# Side-chain swaps in a nanobody against a DUF1902 protein

The target was a bacterial DUF1902 domain-containing protein.

Target sequence: MSQSFYVKAIWDAEASVWTSESNIQGLVLETATLAEFEAMARHFAPELLAENLGIKGHVPVRFEAAGGFDVIAA

Starting nanobody, numbered sequentially along the chain: QVQLVESGGALVQPGGSLRLSCAASGFKFGLAISRWYRQAPGKEREWVAGIDGLIDSTKYEDSVKGRFTISRDDARNTVYLQMNSLKPEDTAVYYCAKIDNFDSPDNKTYWGQGTQVTVSS

Here is the predicted structure of the unmutated complex.
């Protein structure tokens, strides 16, 4: 398989959560913080790859995050 | 192919309760990010609640926290919104939404047709 795997954390400002986009089947997350998002993705990706796709061993996964924040300037 | 059908909207008195249902075809809720939104006439749609498919993490908009509960029934492929202690400001069309997160640029949102909730004082 020549497919490369990715997980993207996308900030939804309306819902105030980081939502997942991924080609790892079953990796469906919404978390309050980006740190929590990455921790959950790292925790569950190995078992989802193994159980859903039959993939074991060292698997590189590209991680992206896209979001923003507001500030109040003085 | 993806279809969402909401039901359970009704006219109810303040302080009452309703349970909304969202039945899905074309996907499994346990493999999707699911949300409830609402839109009052003349206002912008607003997010109300969400539940993910992996860890069942639930989130709520502040004004409904403690009153509304989102849940999922995988056997029925249905998402619910239990609404308690309803107020006139909860009056809106409620929409179920599915976020298309599998290899889908921009996490496209699919919507149901909506169900009307009216809380009359």

All structures and shifts in binding described here came from computation, not from measurement.

## CDR3 and the flank of CDR2

The first trial swapped N to L at position 101, in CDR3. With leucine present, the binder's hold on the target was predicted to loosen. The asparagine had rested against target S20 and hydrogen-bonded to it, including to its backbone, while its own main chain paired with that of target S22. The variant could not be placed reliably on the target. Leucine is similar in size, but its side chain cannot form hydrogen bonds, which may explain the loss. The starting design remained the template, the best design so far and the base for the next swap.

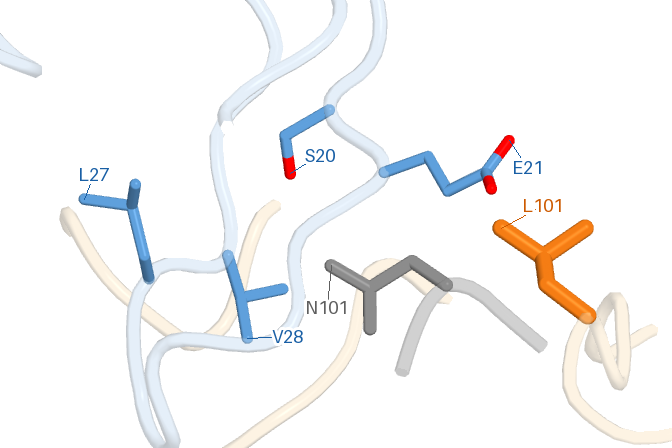
N to L at position 101, overlaid on the earlier pose near target S20, E21, L27 and V28, with the old side chain gray, the new one orange and target residues blue. The close-ups each come from a single predicted structure, whose polar contacts are dashed; the discussion ignores those that don't recur across predictions.

Next came F to L at position 102. In this binder, the swap reduced predicted binding. The CDR3 phenylalanine had lain against target N23 and Q25, and with leucine no dependable binding arrangement emerged. A flat ring can stack on side-chain amides, whereas leucine offers them neither a flat face nor a hydrogen-bonding group, so it may have been a poor partner for this polar loop. The swap was dropped.

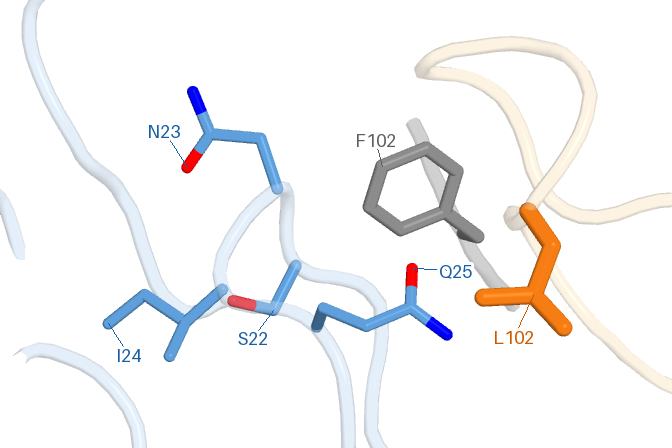
F to L at position 102, overlaid on the earlier pose beside target S22, N23, I24 and Q25.

The third trial changed K to W at position 59, in CDR2. Per the model, this probably lowered affinity for the target. The lysine had leaned on target V17, a contact its long carbon chain can make despite the charged tip. The tryptophan variant had no trustworthy placement, perhaps because a rigid double ring could not fit where a flexible chain had. The template kept K59.

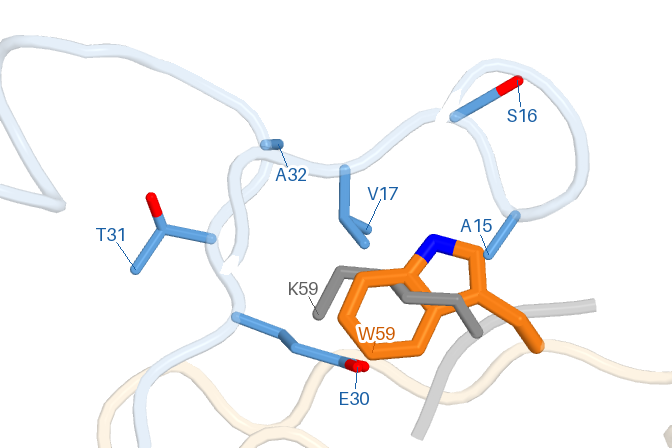
K to W at position 59, with target A15, S16, V17 and E30 among the residues shown.

Back in CDR3, the fourth trial swapped N to T at position 107. Computed affinity following the swap turned out essentially unchanged. The asparagine had only grazed target I10, T19, S20 and E21, and the threonine made no lasting contact, so there was apparently little lost or gained. The template stayed as it was.

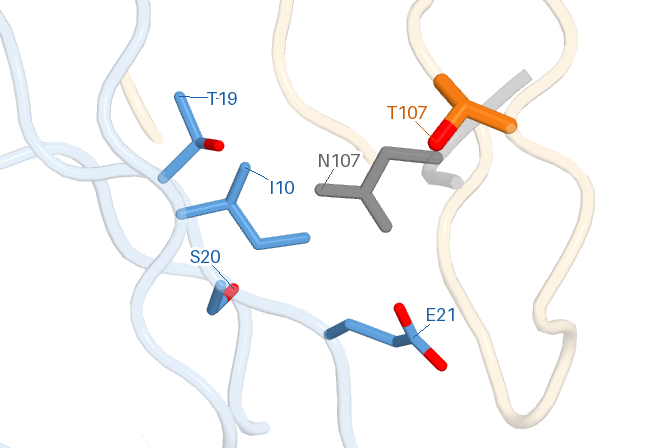
N to T at position 107, near target I10, T19, S20 and E21.

The fifth trial changed D to L at position 103, also in CDR3. With this swap in place, the binder's grip was expected to weaken. The aspartate had hydrogen-bonded to target Y6, paired backbones with target S22 and sat against target N23. The leucine variant settled into no convincing complex. A carboxylate is a good acceptor for a tyrosine hydroxyl, and replacing it with hydrocarbon plausibly removed an anchor for the loop. D103 was retained.

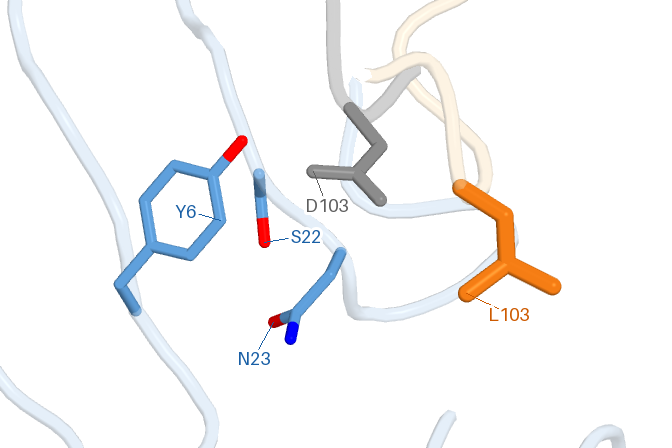
D to L at position 103, beside target Y6, S22 and N23.

## CDR1 and CDR2 around target V28 to E30

The sixth trial combined R to H at position 35, in CDR1, with L to I at position 54, in CDR2. In this nanobody, the pair reduced modelled binding. The arginine had formed salt bridges with target D12 and E30. The leucine had nestled among target L27, V28, L29, F44 and L48, with a main-chain hydrogen bond to V28.

The variant's position on the target was too uncertain to read new contacts from. Histidine is shorter than arginine and mostly uncharged at neutral pH, while isoleucine branches closer to the backbone than leucine and fills a hydrophobic patch differently. Either swap could have done the damage, and neither was kept.

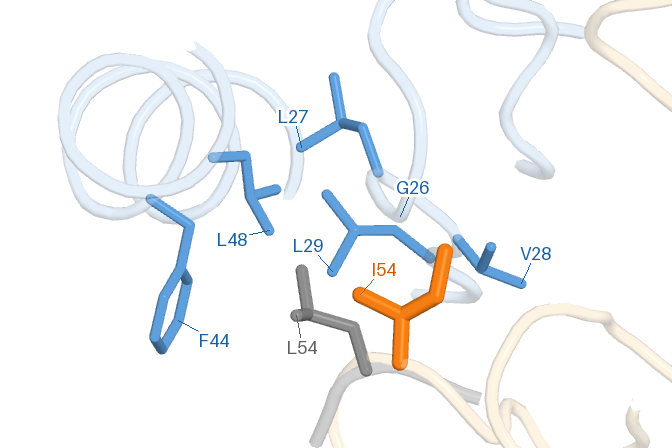
L to I at position 54, overlaid on the earlier pose among target L27, V28, L29, F44 and L48.

The seventh trial made two CDR1 swaps, L to I at position 31 and I to N at position 33. According to the model, they probably lowered affinity. Binder L31 had only brushed target V28, whereas I33 had pressed against target T19, V28 and E30. No reliable bound structure came out for the variant. Putting a polar amide where a hydrophobic side chain had been tucked in is a plausible cause, but the two swaps were not separated. Both were discarded.

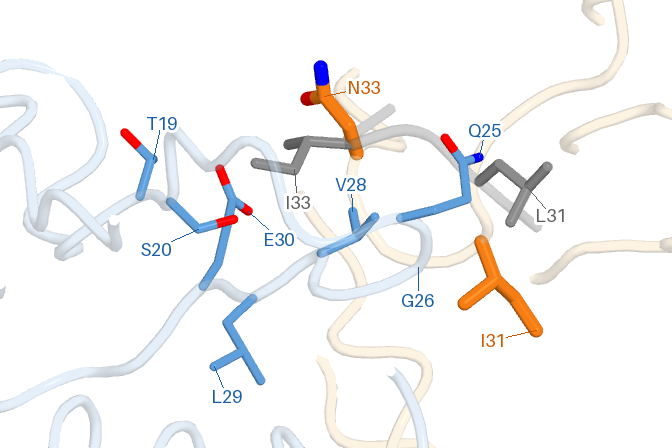
L to I at position 31 and I to N at position 33, overlaid on the earlier pose near target T19, G26, V28 and E30.

## CDR3 along target S20 to Q25

The eighth trial paired F to S at position 102 with N to T at position 107. Predicted affinity after these swaps came out higher. Where the phenylalanine had lain on target N23 and Q25, the serine only skimmed Q25. The threonine, replacing a loosely engaged asparagine, now sat against target E21 and hydrogen-bonded to the backbone of target S22.

Other contacts shifted too. Binder N101 gave up its bond to the backbone of target S20 and its main-chain pairing with S22, and instead bonded through its side chain to the backbone of target S22 and I24. Binder I33 gained contact with target L29, while binder L54 lost its main-chain bond to target V28.

T107 alone had made no real difference, so the small serine may have let CDR3 reseat in a way that gave the threonine a partner. Serine was never tried alone, however, and the gain belongs to the pair. Both swaps entered the template.

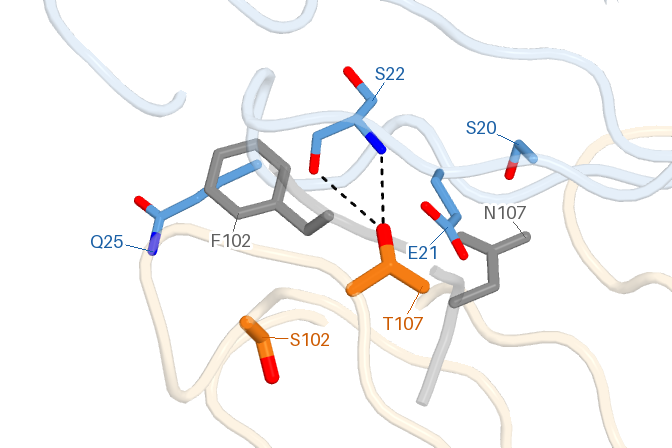
F to S at position 102 and N to T at position 107, with the old binder overlaid on the new pose beside target S20, E21, S22 and Q25.

## CDR1 and CDR3 around target G26 and its neighbours

The ninth trial swapped L to Y at position 31. Provided tyrosine was there, the binder's hold was predicted to tighten. The leucine had made only glancing contact with target G26. The tyrosine lay against G26, reached target L48 and hydrogen-bonded to target N52, the latter two being helix residues. Its chemistry seems well matched to this mixed surface, with a ring to cover glycine and leucine and a hydroxyl for the amide beyond them. Y31 was carried forward.

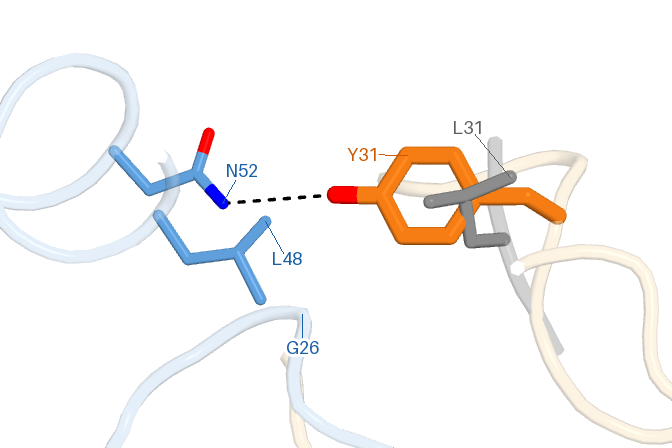
L to Y at position 31, with target G26, L48 and N52.

The tenth trial changed I to V at position 33. In this binder, the swap boosted computed binding. Valine touched the same target residues as isoleucine had, V28, L29 and E30. Elsewhere, binder D52 lost contact with target L29, and binder I55 with target F44. These contacts do not explain the gain, though a slightly smaller hydrophobic side chain may have fitted a tight space more comfortably. V33 joined the template.

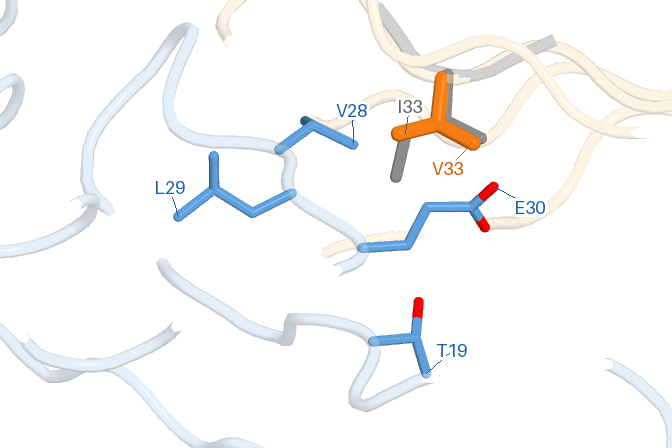
I to V at position 33, facing target T19, V28, L29 and E30.

The eleventh trial swapped S to W at position 102. Per the model, it probably lowered affinity for the target. Tryptophan preserved the serine's backbone hydrogen bond, which in this template went to target Q25, and also spread over target Q25, G26 and N52. Meanwhile, binder F29 in CDR1 lost its contact with Q25. The large ring may have competed for surface that CDR1 already used, so that a residue touching more of the target still made a poorer interface. S102 stayed.

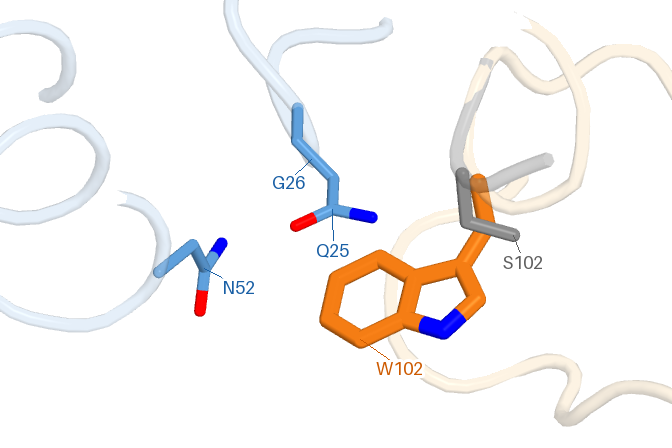
S to W at position 102, near target Q25, G26 and N52.

## The target strand at L29 and E30 and the nearby helix

The twelfth trial changed I to V at position 55, in CDR2. Modelled affinity following this swap turned out far lower. Both side chains rested on target M40, and the contact that disappeared was next door, between binder L54 and target L27. Shortening the side chain may have altered how CDR2 sat on the hydrophobic patch, although the contacts hardly account for so large a drop. The same trim that had helped at position 33 was costly here, and the template kept I55.

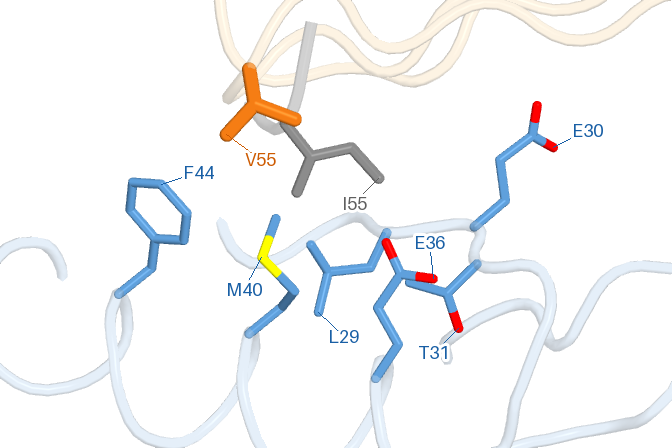
I to V at position 55, with target L29, E36, M40 and F44 among the residues shown.

The thirteenth trial swapped V to K at position 33. With lysine present, the binder's hold was expected to loosen sharply. Valine had fitted against target V28, L29 and E30, while the lysine variant found no credible docking arrangement. Target E30 might look like a charge partner, but it was already paired with binder R35, and a long, charged side chain was probably hard to bury here. The swap was rejected.

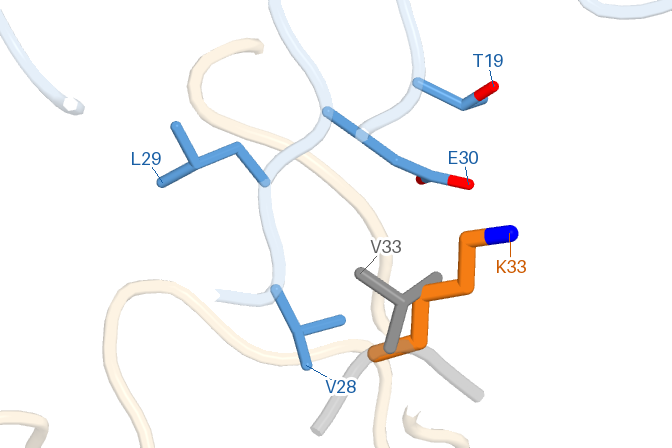
V to K at position 33, near target T19, V28, L29 and E30.

The fourteenth trial combined V to T at position 33 with P to A at position 105, in CDR3. In this nanobody, the two greatly reduced predicted binding. Threonine kept valine's contact with target E30 but lost those with V28 and L29. Alanine, like the proline before it, only grazed target Y6, S22 and N23.

Threonine has nearly valine's shape with a hydroxyl in place of a methyl, so the lost contacts suggest that polarity was unwelcome. Removing proline could also have made CDR3 more flexible, and the trial could not tell these effects apart. Neither swap was kept.

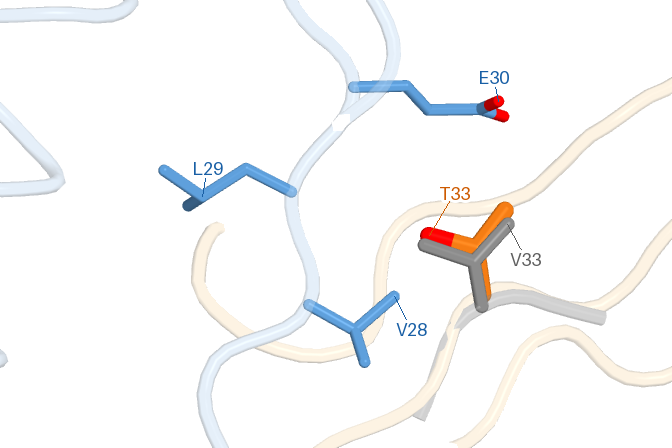
V to T at position 33, facing target V28, L29 and E30.

The fifteenth trial changed V to W at position 33. By the model's estimate, this probably cut affinity by a large margin. Valine's fit against target V28, L29 and E30 gave way to a complex with no well-defined arrangement. Tryptophan is largely hydrophobic, so bulk was the likely problem, in keeping with valine having outdone isoleucine. V33 remained.

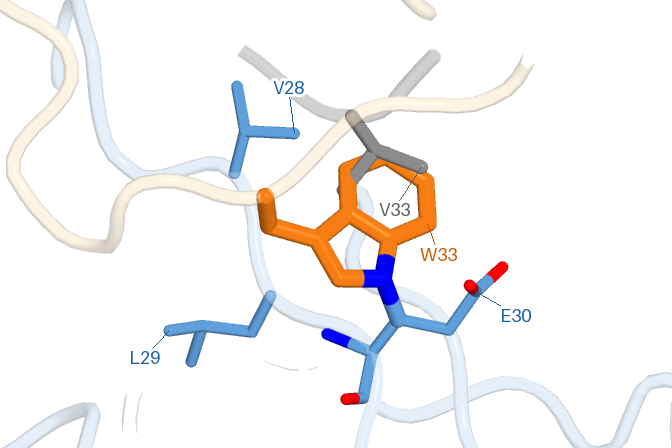
V to W at position 33, beside target V28, L29 and E30.

The sixteenth trial paired D to T at position 52, in CDR2, with S to G at position 102. Computed affinity afterwards was lower. Threonine kept the aspartate's hydrogen bond to the backbone of target E30 and added contact with target L29, and glycine kept the backbone bond to target Q25.

Binder I55 regained target F44, but binder F29 came away from target G26 and N52, and binder D106 moved close to the likewise negative target E21. That repulsion, the lost CDR1 contacts or glycine's flexibility may have outweighed the gains. Neither swap could be blamed alone, and the template was left unchanged.

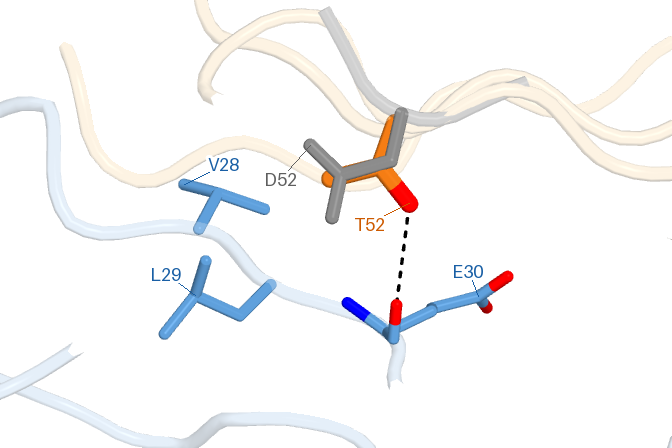
D to T at position 52, near target V28, L29 and E30.

## The whole interface

The best design was the template from the tenth trial, predicted to bind far better than the start. It carried L to Y at position 31, I to V at position 33, F to S at position 102 and N to T at position 107, and its interface was modelled with confidence.

Final sequence: QVQLVESGGALVQPGGSLRLSCAASGFKFGYAVSRWYRQAPGKEREWVAGIDGLIDSTKYEDSVKGRFTISRDDARNTVYLQMNSLKPEDTAVYYCAKIDNSDSPDTKTYWGQGTQVTVSS

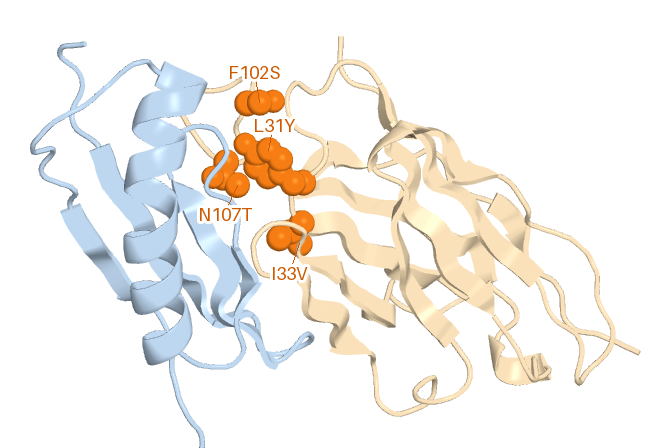
The final complex, with the target pale blue, the binder pale orange and the side chains that differ from the start as orange spheres.

For this target, the predictions favor a small, branched hydrophobic residue at binder position 33, against target V28, L29 and E30, with valine the best of those tried. They favor tyrosine at position 31, covering target G26 and L48 and bonding to N52. Binder L54 and I55 cover the hydrophobic patch of target L27, L29, M40 and F44, and binder R35 supplies a positive charge for target D12 and E30, although positions 35 and 54 were only changed together.

In CDR3, the predictions favor polar side chains: N101 for the target's exposed backbone, aspartate at 103, and S102 together with T107. They argue against leucine at 101, 102 or 103, tryptophan at 59 or 102, and a shorter side chain at 55. At position 33, they strongly disfavor bulk or a long charged chain, and probably polar groups as well.